Substitutions in an antibody Fv modelled against a bacterial DUF4258 protein

The target was a bacterial DUF4258 domain-containing protein, or possibly one domain of it: MKCSQYFLSTRQRPDRQAIALEWIEEVVDHPEHRLHQSDGRLRLWARVPQAEGRWLRVVLLEDGETVHNAFFDRSFRP

The starting Fv, numbered sequentially along each chain: VH: EVQLVESGGGLVQPGGSLRLSCAASGFDIDDYDMHWVRQAPGKGLEWLGEIDPFAGSTDYADSVKGRFTISADTSKNTAYLQMNSLRAEDTAVYYCARAMYTDEGETIAYWGQGTLVTVSS VL: DIQMTQSPSSLSASVGDRVTITCRASQDIFKDLAWYQQKPGKAPKLLIYSADTLESGVPSRFSGSGSGTDFTLTISSLQPEDFATYYCQQNFHPRATFGQGTKVEIK

A model of the two together, with the target as the first chain:
């Protein structure tokens, strides 16, 4: 899994360590929803069973592979 | 329309306690981080803390840790700031604020109009 | 905690002037910086997030730039309604912090 420097730097925050890398990989490999952003990045969403079924947003860079950010998106409505 | 209304401000003596309320409408507070920010007269903005109402987790600025407690009652769509052991330097307008989600994370985006707390003998 | 230092603390300018305000972070915050405008007696208003993205409804004379530790808010042609105090704020760390503010006054 390719990661941006932003992702690697924010990964160490206490609030981000709760999101397992395996969950992020699962969202990237099997997204339930996708959206192309106007800046060329991709937003991917899937539910995480291990986290009470919460929606995890994963943001990929323009190359469609590099993970830029991942966080629980409580405002997402499919 | 997103609205936040602070209440509970007033005059209190040093060493006293006060609870502020932030009534939210137009959104479910369970879905967003909620913040408290204060501004002393003629001074700048000071972040005090935040709550994730869904997880119940909080974080505080060092200046208020141990004296202030943030809580939320999602059934009333309301956040609270409990202030104990108040000092004159706690005199300020207190704002509540809601985050919004961006691809770089959360940013404080919506603010209430504030409630004044005056700590004076 | 990440410290945010604004410069200048205040400035005087005329309508039509180009105004530049700077903000420096005590560590790399990438682009996780917001700018707020506050008029006397009012709550702050979000102008710019992610260092350079304008919030909806904000006039295009406002722009933001920078990444890492050094950030700039620019007003390309100052209008009468722009006389206010401006704050930067980092949101890279959950414990958000504000700059001390920059007061923009009419000359």
């Amino acid at each position: 899994m390719k990661c941006s420097q932003y992702f690697l730097s924010t990964r160490q925050r206490p609030d981000r360590q709760a999101i397992a890398l395996e969950w992020i990989e699962e969202v990237v490999d099997h997204p339930e929803h996708r959206l192309h952003q106007s800046d060329g990045r991709l937003r991917l969403w899937a539910r995480v069973p291990q986290a009470e079924g919460r929606w995890l947003r994963v943001v990929l860079l323009e190359d469609g592979e590099t993970v830029h950010n991942a966080f629980f998106d409580r405002s997402f409505r499919p | 329309e997103v609205q936040l209304v602070e209440s509970g401000g007033g005059l209190v003596q040093p060493g006293g306690s006060l609870r502020l309320s932030c009534a939210a409408s137009g959104f479910d507070i369970d879905d967003y981080d909620m913040h408290w920010v204060r501004q002393a007269p003629g001074k700048g903005l000071e972040w005090l803390g935040e709550i994730d109402p869904f997880a119940g987790s909080t974080d505080y600025a060092d200046s208020v840790k141990g004296r202030f407690t943030i809580s939320a009652d999602t059934s009333k769509n309301t956040a609270y700031l409990q202030m104990n052991s108040l000092r004159a330097e706690d005199t300020a307008v207190y704002y509540c604020a809601r985050a919004m989600y961006t691809d770089e994370g959360e940013t404080i985006a919506y603010w209430g109009q504030g409630t004044l707390v005056t700590v004076s003998s | 905690d990440i410290q945010m230092t604004q410069s200048p603390s205040s400035l005087s300018a005329s309508v039509g002037d180009r105004v530049t305000i700077t903000c420096r972070a005590s560590q790399d915050i990438f682009k996780d910086l917001a700018w707020y405008q506050q008029k006397p007696g009012k709550a702050p208003k979000l102008l710019i997030y992610s260092a350079d993205t304008l919030e909806s409804g904000v006039p295009s004379r406002f722009s933001g730039s920078g990444s890492g530790t050094d950030f700039t808010l620019t007003i390309s042609s100052l209008q009468p309604e722009d006389f206010a105090t401006y704050y930067c704020q980092q949101n890279f760390h959950p414990r958000a912090t504000f700059g001390q503010g920059t007061k923009v006054e009419i000359k």

All structures and effects on binding described here were computed, not measured.

The first mutant had tyrosine in place of VH Asp103 and leucine in place of VL Phe30. Asp103 had formed salt bridges with target Arg43 and Arg57, while Phe30 had rested against target Gln5, Tyr6 and Ser9. Predicted affinity was much lower. No reliable binding mode emerged; losing an acid among arginines was a plausible cause, though leucine may have contributed.

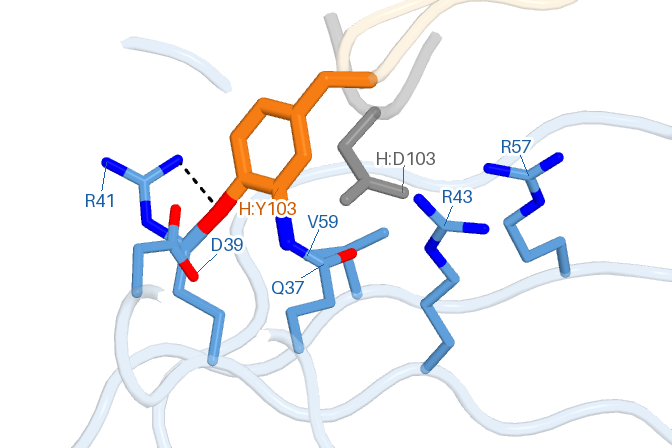
Tyrosine in place of VH Asp103 near target Arg41, Arg43 and Arg57, with the old side chain gray, the new one orange and target residues blue. Here and below, any dashes link polar atoms that lie close in one sampled model; a bond that most other predictions lack is treated as absent in the text.

Next came glutamine in place of VH Tyr32, histidine in place of VH Glu104 and serine in place of VH Gly105. On the target, Tyr32 had touched Ser75, Glu104 had bonded with Arg41 and His68, and Gly105 had grazed Arg16 and Asn69. The modelled interaction got far weaker. Histidine made only backbone hydrogen bonds, and VH Asp103 lost target Arg57, suggesting that this loop needed its charge pairs.

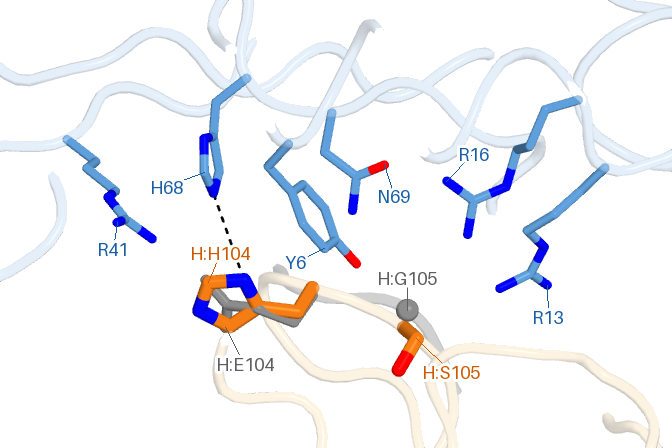
Histidine and serine in place of VH Glu104 and Gly105, near target Arg41, His68 and Asn69.

Tryptophan in place of VH Tyr32, which lay against target Ser75, was paired with glycine in place of VH Asp33, a salt-bridge partner of target Arg74. Predicted affinity was lower. Tryptophan kept the Ser75 contact, so the missing bridge was the likelier cause.

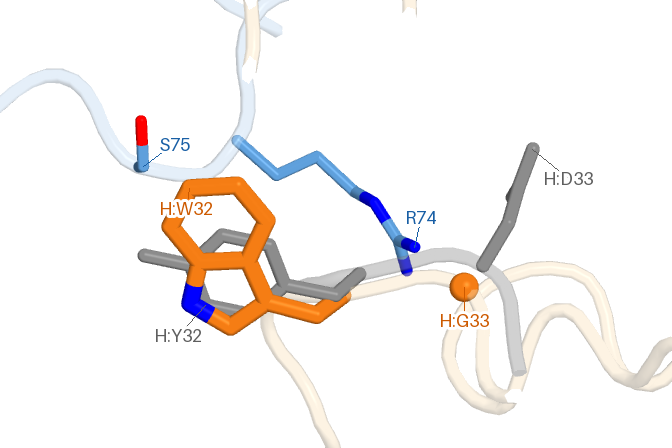
Tryptophan and glycine in place of VH Tyr32 and Asp33, beside target Arg74 and Ser75.

Another mutant had alanine in place of VH Tyr101 and tyrosine in place of VH Thr102. Tyr101 had contacted target Phe71, Arg74 and Ser75, whereas Thr102 only brushed target Arg57 and Phe71. The modelled interaction became much weaker, with no dependable placement of the Fv. Either the lost ring or crowding next door could have been responsible.

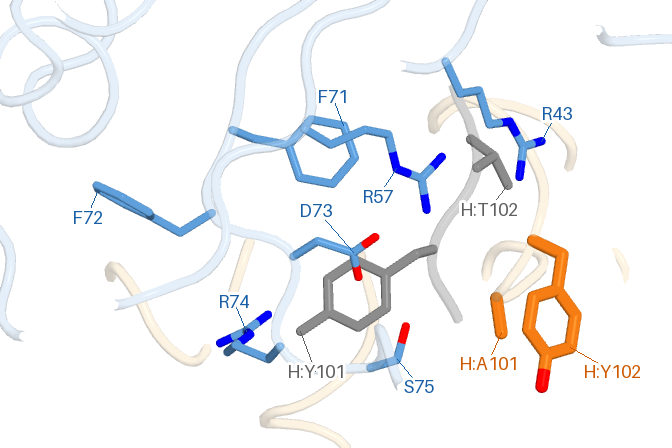
Alanine and tyrosine in place of VH Tyr101 and Thr102, near target Arg57, Phe71 and Arg74.

Glutamine in place of VH Glu106 came with proline in place of VL Arg95 and tryptophan in place of VL Ala96, all at positions without lasting target contact. Predicted affinity was higher, and this became the working design. Tryptophan lay against target Arg13, and VH Tyr101 now packed against target Arg74 and hydrogen-bonded to its backbone. Aromatic rings suit arginine's flat charged group, although no substitution could be credited alone.

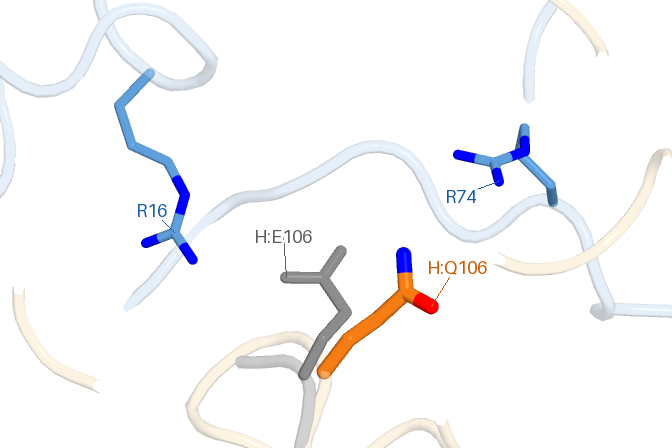
Glutamine in place of VH Glu106, with target Arg16 and Arg74.

Tryptophan in place of VH Thr102, at the edge of target Arg57 and Phe71, accompanied valine in place of VL Phe30, which covered target Gln5, Tyr6 and Ser9. Predicted affinity fell far below the working design's, and the pose was uncertain. Both changes echoed earlier losses: a large ring at VH 102 and a smaller side chain at VL 30.

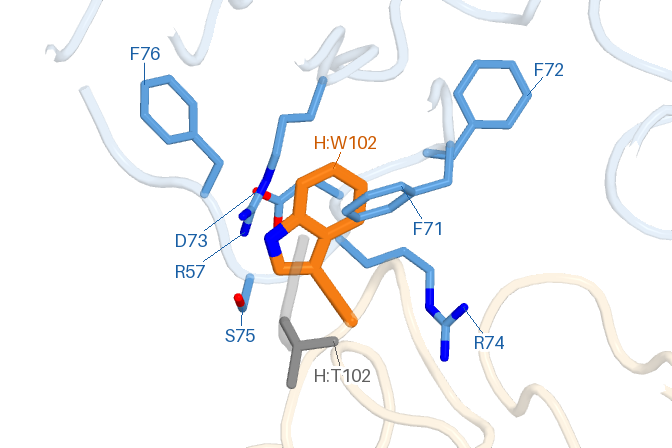
Tryptophan in place of VH Thr102, overlaid on the earlier design's pose near target Arg57 and Phe71.

Phenylalanine in place of VH Pro53 was tested with arginine in place of VH Gly105. Proline had skimmed target Arg74, and glycine target Arg16, Asn69 and Phe71. The modelled interaction weakened sharply. Neither newcomer made much contact, and VH Tyr101 lost its hydrogen bond to the target. A bulky cation probably fitted poorly near Arg16, though removing proline may also have reshaped its loop.

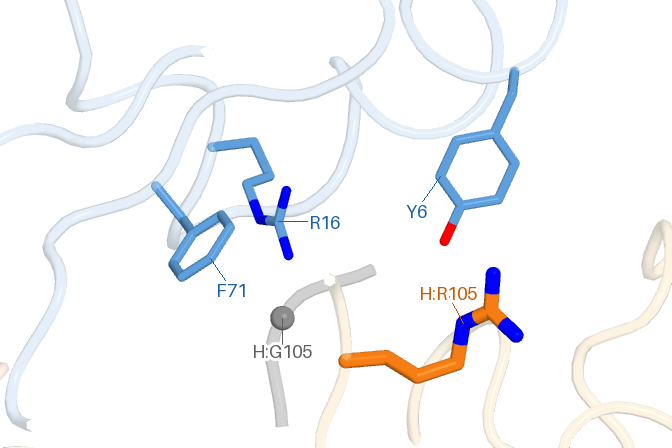
Arginine in place of VH Gly105, with target Tyr6, Arg16 and Phe71.

The next mutant carried tyrosine in place of VH Asp31, asparagine in place of VH Asp33 and glycine in place of VL Asn91. The aspartates had paired with target Arg77 and Arg74 respectively; Asn91 had scarcely reached target Arg13. Predicted affinity was lower. Tyrosine lay against Arg74 and Arg77 and asparagine hydrogen-bonded to Arg74, but neutral contacts apparently could not replace salt bridges.

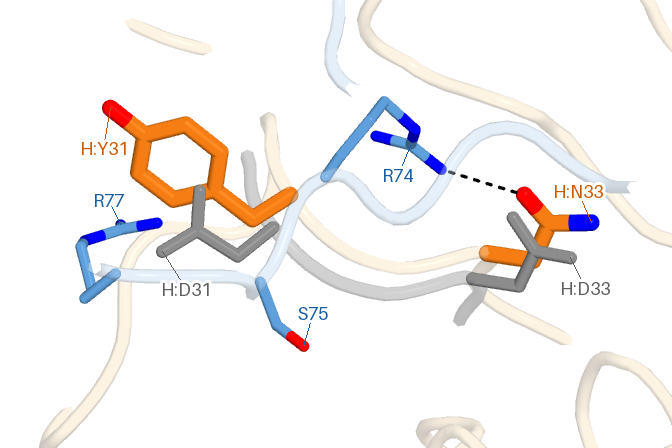
Tyrosine and asparagine in place of VH Asp31 and Asp33, near target Arg74 and Arg77.

Proline in place of VH Tyr101, which spanned target Phe71 and Asp73 to Ser75, was combined with tyrosine in place of VL Phe30, on the target's Gln5, Tyr6 and Ser9. The modelled interaction got weaker. Proline hardly reached the target and the new tyrosine retained only Tyr6, so reduced packing at both sites probably mattered.

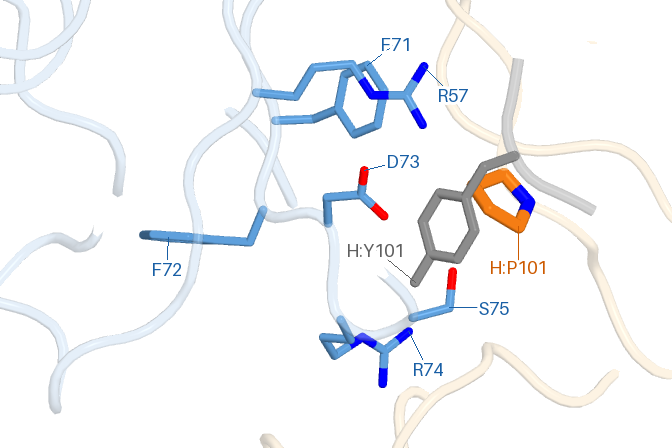
Proline in place of VH Tyr101, beside target Phe71, Asp73, Arg74 and Ser75.

Tyrosine in place of VH Phe54 came with isoleucine in place of VH Thr102. Phe54 had lain against target Arg54 and Arg74, and Thr102 had lightly touched target Arg57 and Phe71. The modelled interaction got stronger, making this the working design. Tyrosine kept the packing and added a hydrogen bond to target Glu52. Isoleucine remained marginal, but may have suited Phe71 by being more hydrophobic at a modest size.

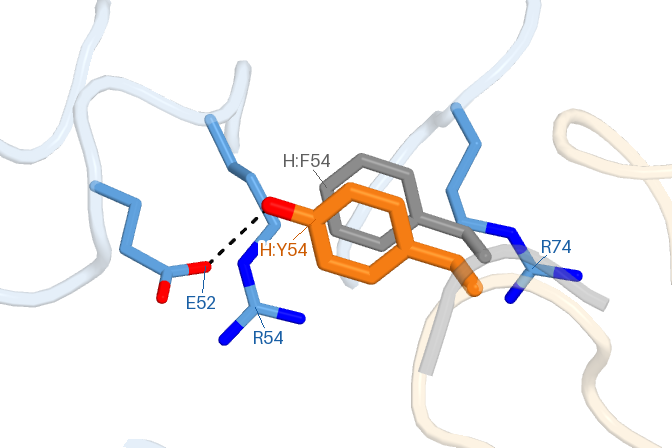
Tyrosine in place of VH Phe54, with target Glu52, Arg54 and Arg74.

Tyrosine in place of VH Asp30, glutamine in place of VH Asp52 and tryptophan in place of VL Asp32 followed. Asp30 had held target Arg74 by a backbone hydrogen bond and Asp52 by a salt bridge, while Asp32 hydrogen-bonded to target Tyr6. Predicted affinity was far lower, and the model found no convincing arrangement. Removing the polar partners of Arg74 and Tyr6 together was probably too costly.

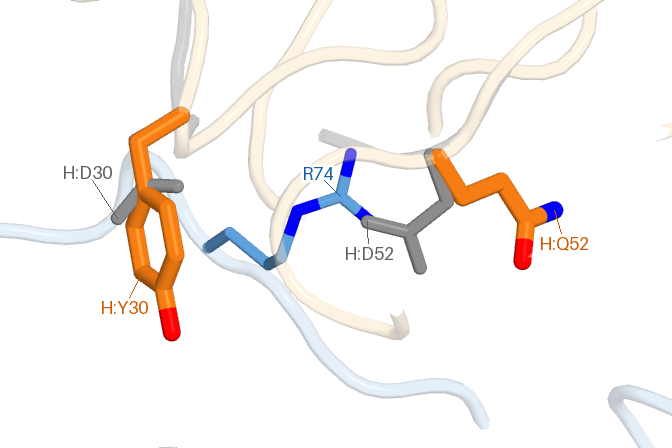
Tyrosine and glutamine in place of VH Asp30 and Asp52, overlaid on the earlier design's pose at target Arg74.

Arginine in place of VH Asp30, whose backbone bonded to target Arg74, was paired with leucine in place of VL Pro94, by then without steady target contact. Predicted affinity was higher, and both substitutions entered the working design. Arginine kept the backbone bond and leucine made no lasting contact. VH Asp103 switched from target Arg43 to Arg41, nearing the like-charged Asp39, and VH Tyr54 lost its hydrogen bond. These contacts did not explain the gain.

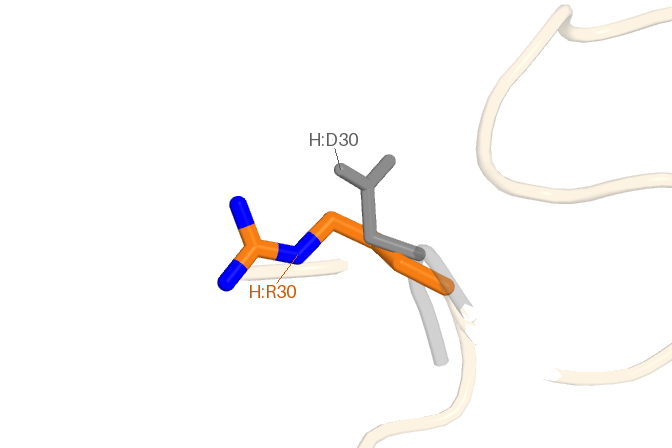
Arginine in place of VH Asp30, with no target residue close enough to draw.

Then came tyrosine in place of VH Asp52, phenylalanine in place of VH Tyr54 and phenylalanine in place of VL Trp96. On the target, Asp52 had paired with Arg74, Tyr54 had contacted Arg54 and Arg74, and Trp96 had grazed Arg13. The modelled interaction got much weaker, leaving the pose unresolved. Since earlier designs had accommodated Phe54, suspicion fell mainly on the loss of Asp52.

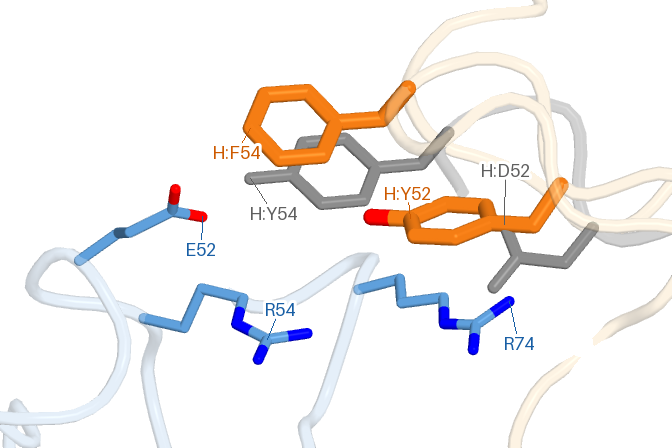
Tyrosine and phenylalanine in place of VH Asp52 and Tyr54, near target Glu52, Arg54 and Arg74.

Glutamate in place of VH Ala55, valine in place of VH Thr107 and serine in place of VL Asp52 altered positions with no regular target contact. Predicted affinity was about the same. Glutamate formed a salt bridge with target Arg54, perhaps too exposed to water to add much.

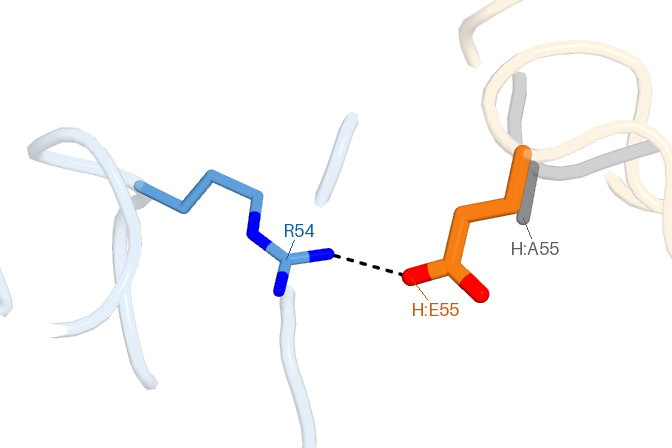
Glutamate in place of VH Ala55, beside target Arg54.

Aspartate in place of VH Arg30, backbone-bonded to target Arg74, accompanied serine in place of VH Ile102, which brushed target Arg57 and Phe71. Predicted affinity dropped steeply. Both positions kept their contacts, but VH Asp31 and Tyr32 loosened their hold around target Arg74. Undoing the earlier arginine substitution may have contributed, as may losing hydrophobic bulk at VH 102.

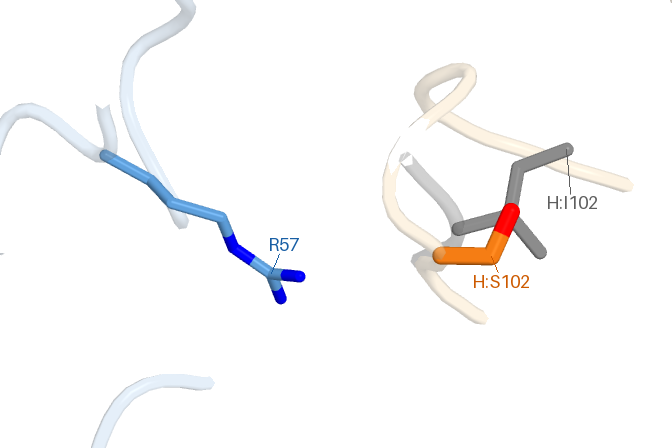
Serine in place of VH Ile102, near target Arg57.

Serine in place of VL Asp52, which had no steady target contact, was tried with phenylalanine in place of VL Asn91, on the fringe of target Arg13. The modelled interaction was essentially unchanged. Neither gained a contact, suggesting tolerant positions.

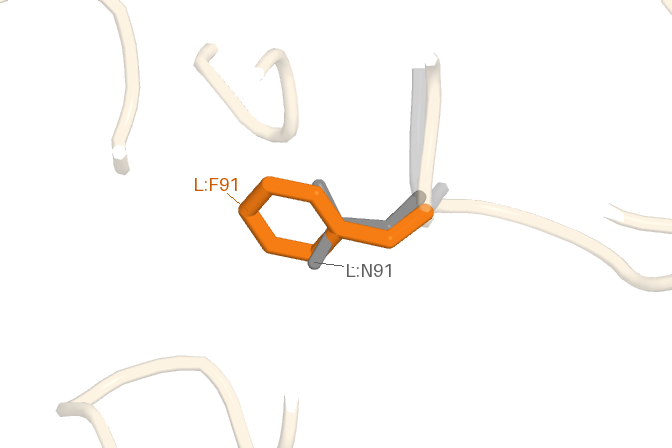
Phenylalanine in place of VL Asn91, with no target residue near enough to show.

Glutamate in place of VH Ala55 and valine in place of VH Thr107, both replacing residues clear of the target, were tested as a pair. Predicted affinity held about level. The bridge to target Arg54 reappeared without evident benefit.

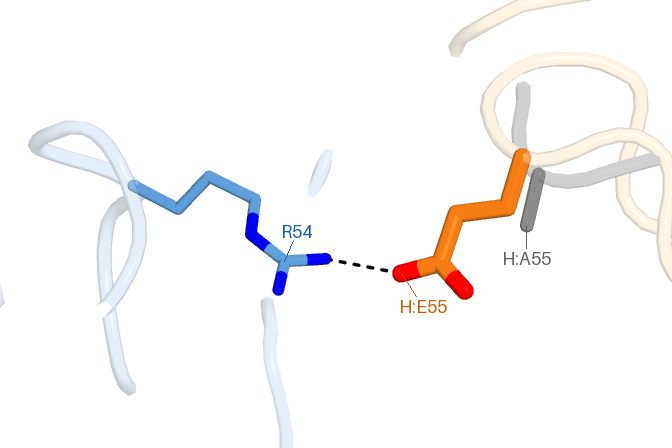
Glutamate in place of VH Ala55, with target Arg54.

Glutamate in place of VH Ala55 was also paired with serine in place of VL Asp52, neither original residue having engaged the target. The modelled interaction stayed much as it was. Glutamate again reached target Arg54, suggesting that this peripheral charge pair was worth little.

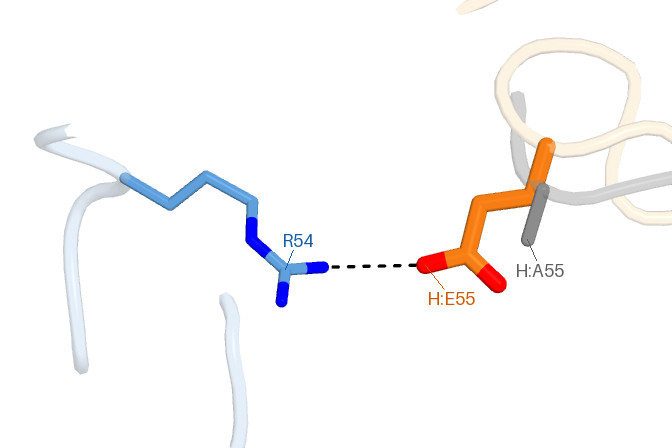
Glutamate in place of VH Ala55, shown alongside target Arg54.

The best design overall was the last working design, carrying VH Arg30, Tyr54, Ile102 and Gln106 with VL Leu94, Pro95 and Trp96. Its interface was confidently modelled, and its predicted affinity was far higher than the starting design's.

Its sequence was: VH: EVQLVESGGGLVQPGGSLRLSCAASGFDIRDYDMHWVRQAPGKGLEWLGEIDPYAGSTDYADSVKGRFTISADTSKNTAYLQMNSLRAEDTAVYYCARAMYIDEGQTIAYWGQGTLVTVSS VL: DIQMTQSPSSLSASVGDRVTITCRASQDIFKDLAWYQQKPGKAPKLLIYSADTLESGVPSRFSGSGSGTDFTLTISSLQPEDFATYYCQQNFHLPWTFGQGTKVEIK

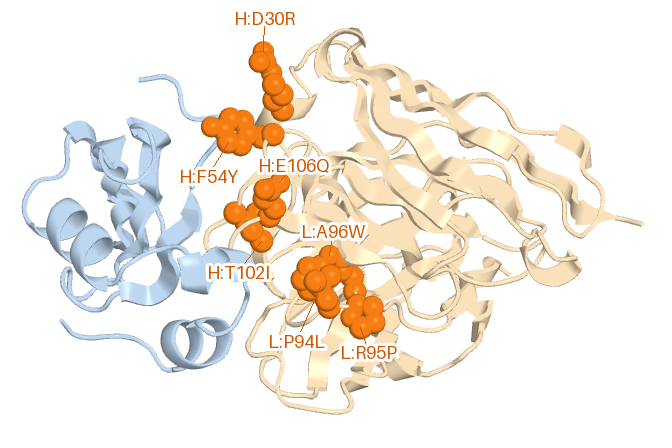
The final complex, with the target pale blue, the binder pale orange and side chains that differ from the start as orange spheres.

Although substitutions were always tested in combination, the predictions favored a consistent pattern of acids and rings against this arginine-rich target. They favored aspartates at VH 33 and 52 for target Arg74, aspartate at VH 31 for target Arg77, and acids at VH 103 and 104 near target Arg41. Aromatic side chains suited VH 101, along target Phe71 to Ser75, and VH 54, against target Arg54 and Arg74. The target helix bearing Tyr6 was served by VL Phe30, Asp32 and Phe92. At VH 102 they favored a medium-sized hydrophobic residue, and at VH 105 glycine. They disfavored neutralizing the central acids, removing the rings at VH 101 or VL 30, and putting large rings at VH 102, while an extra salt bridge from VH 55 brought no predicted gain.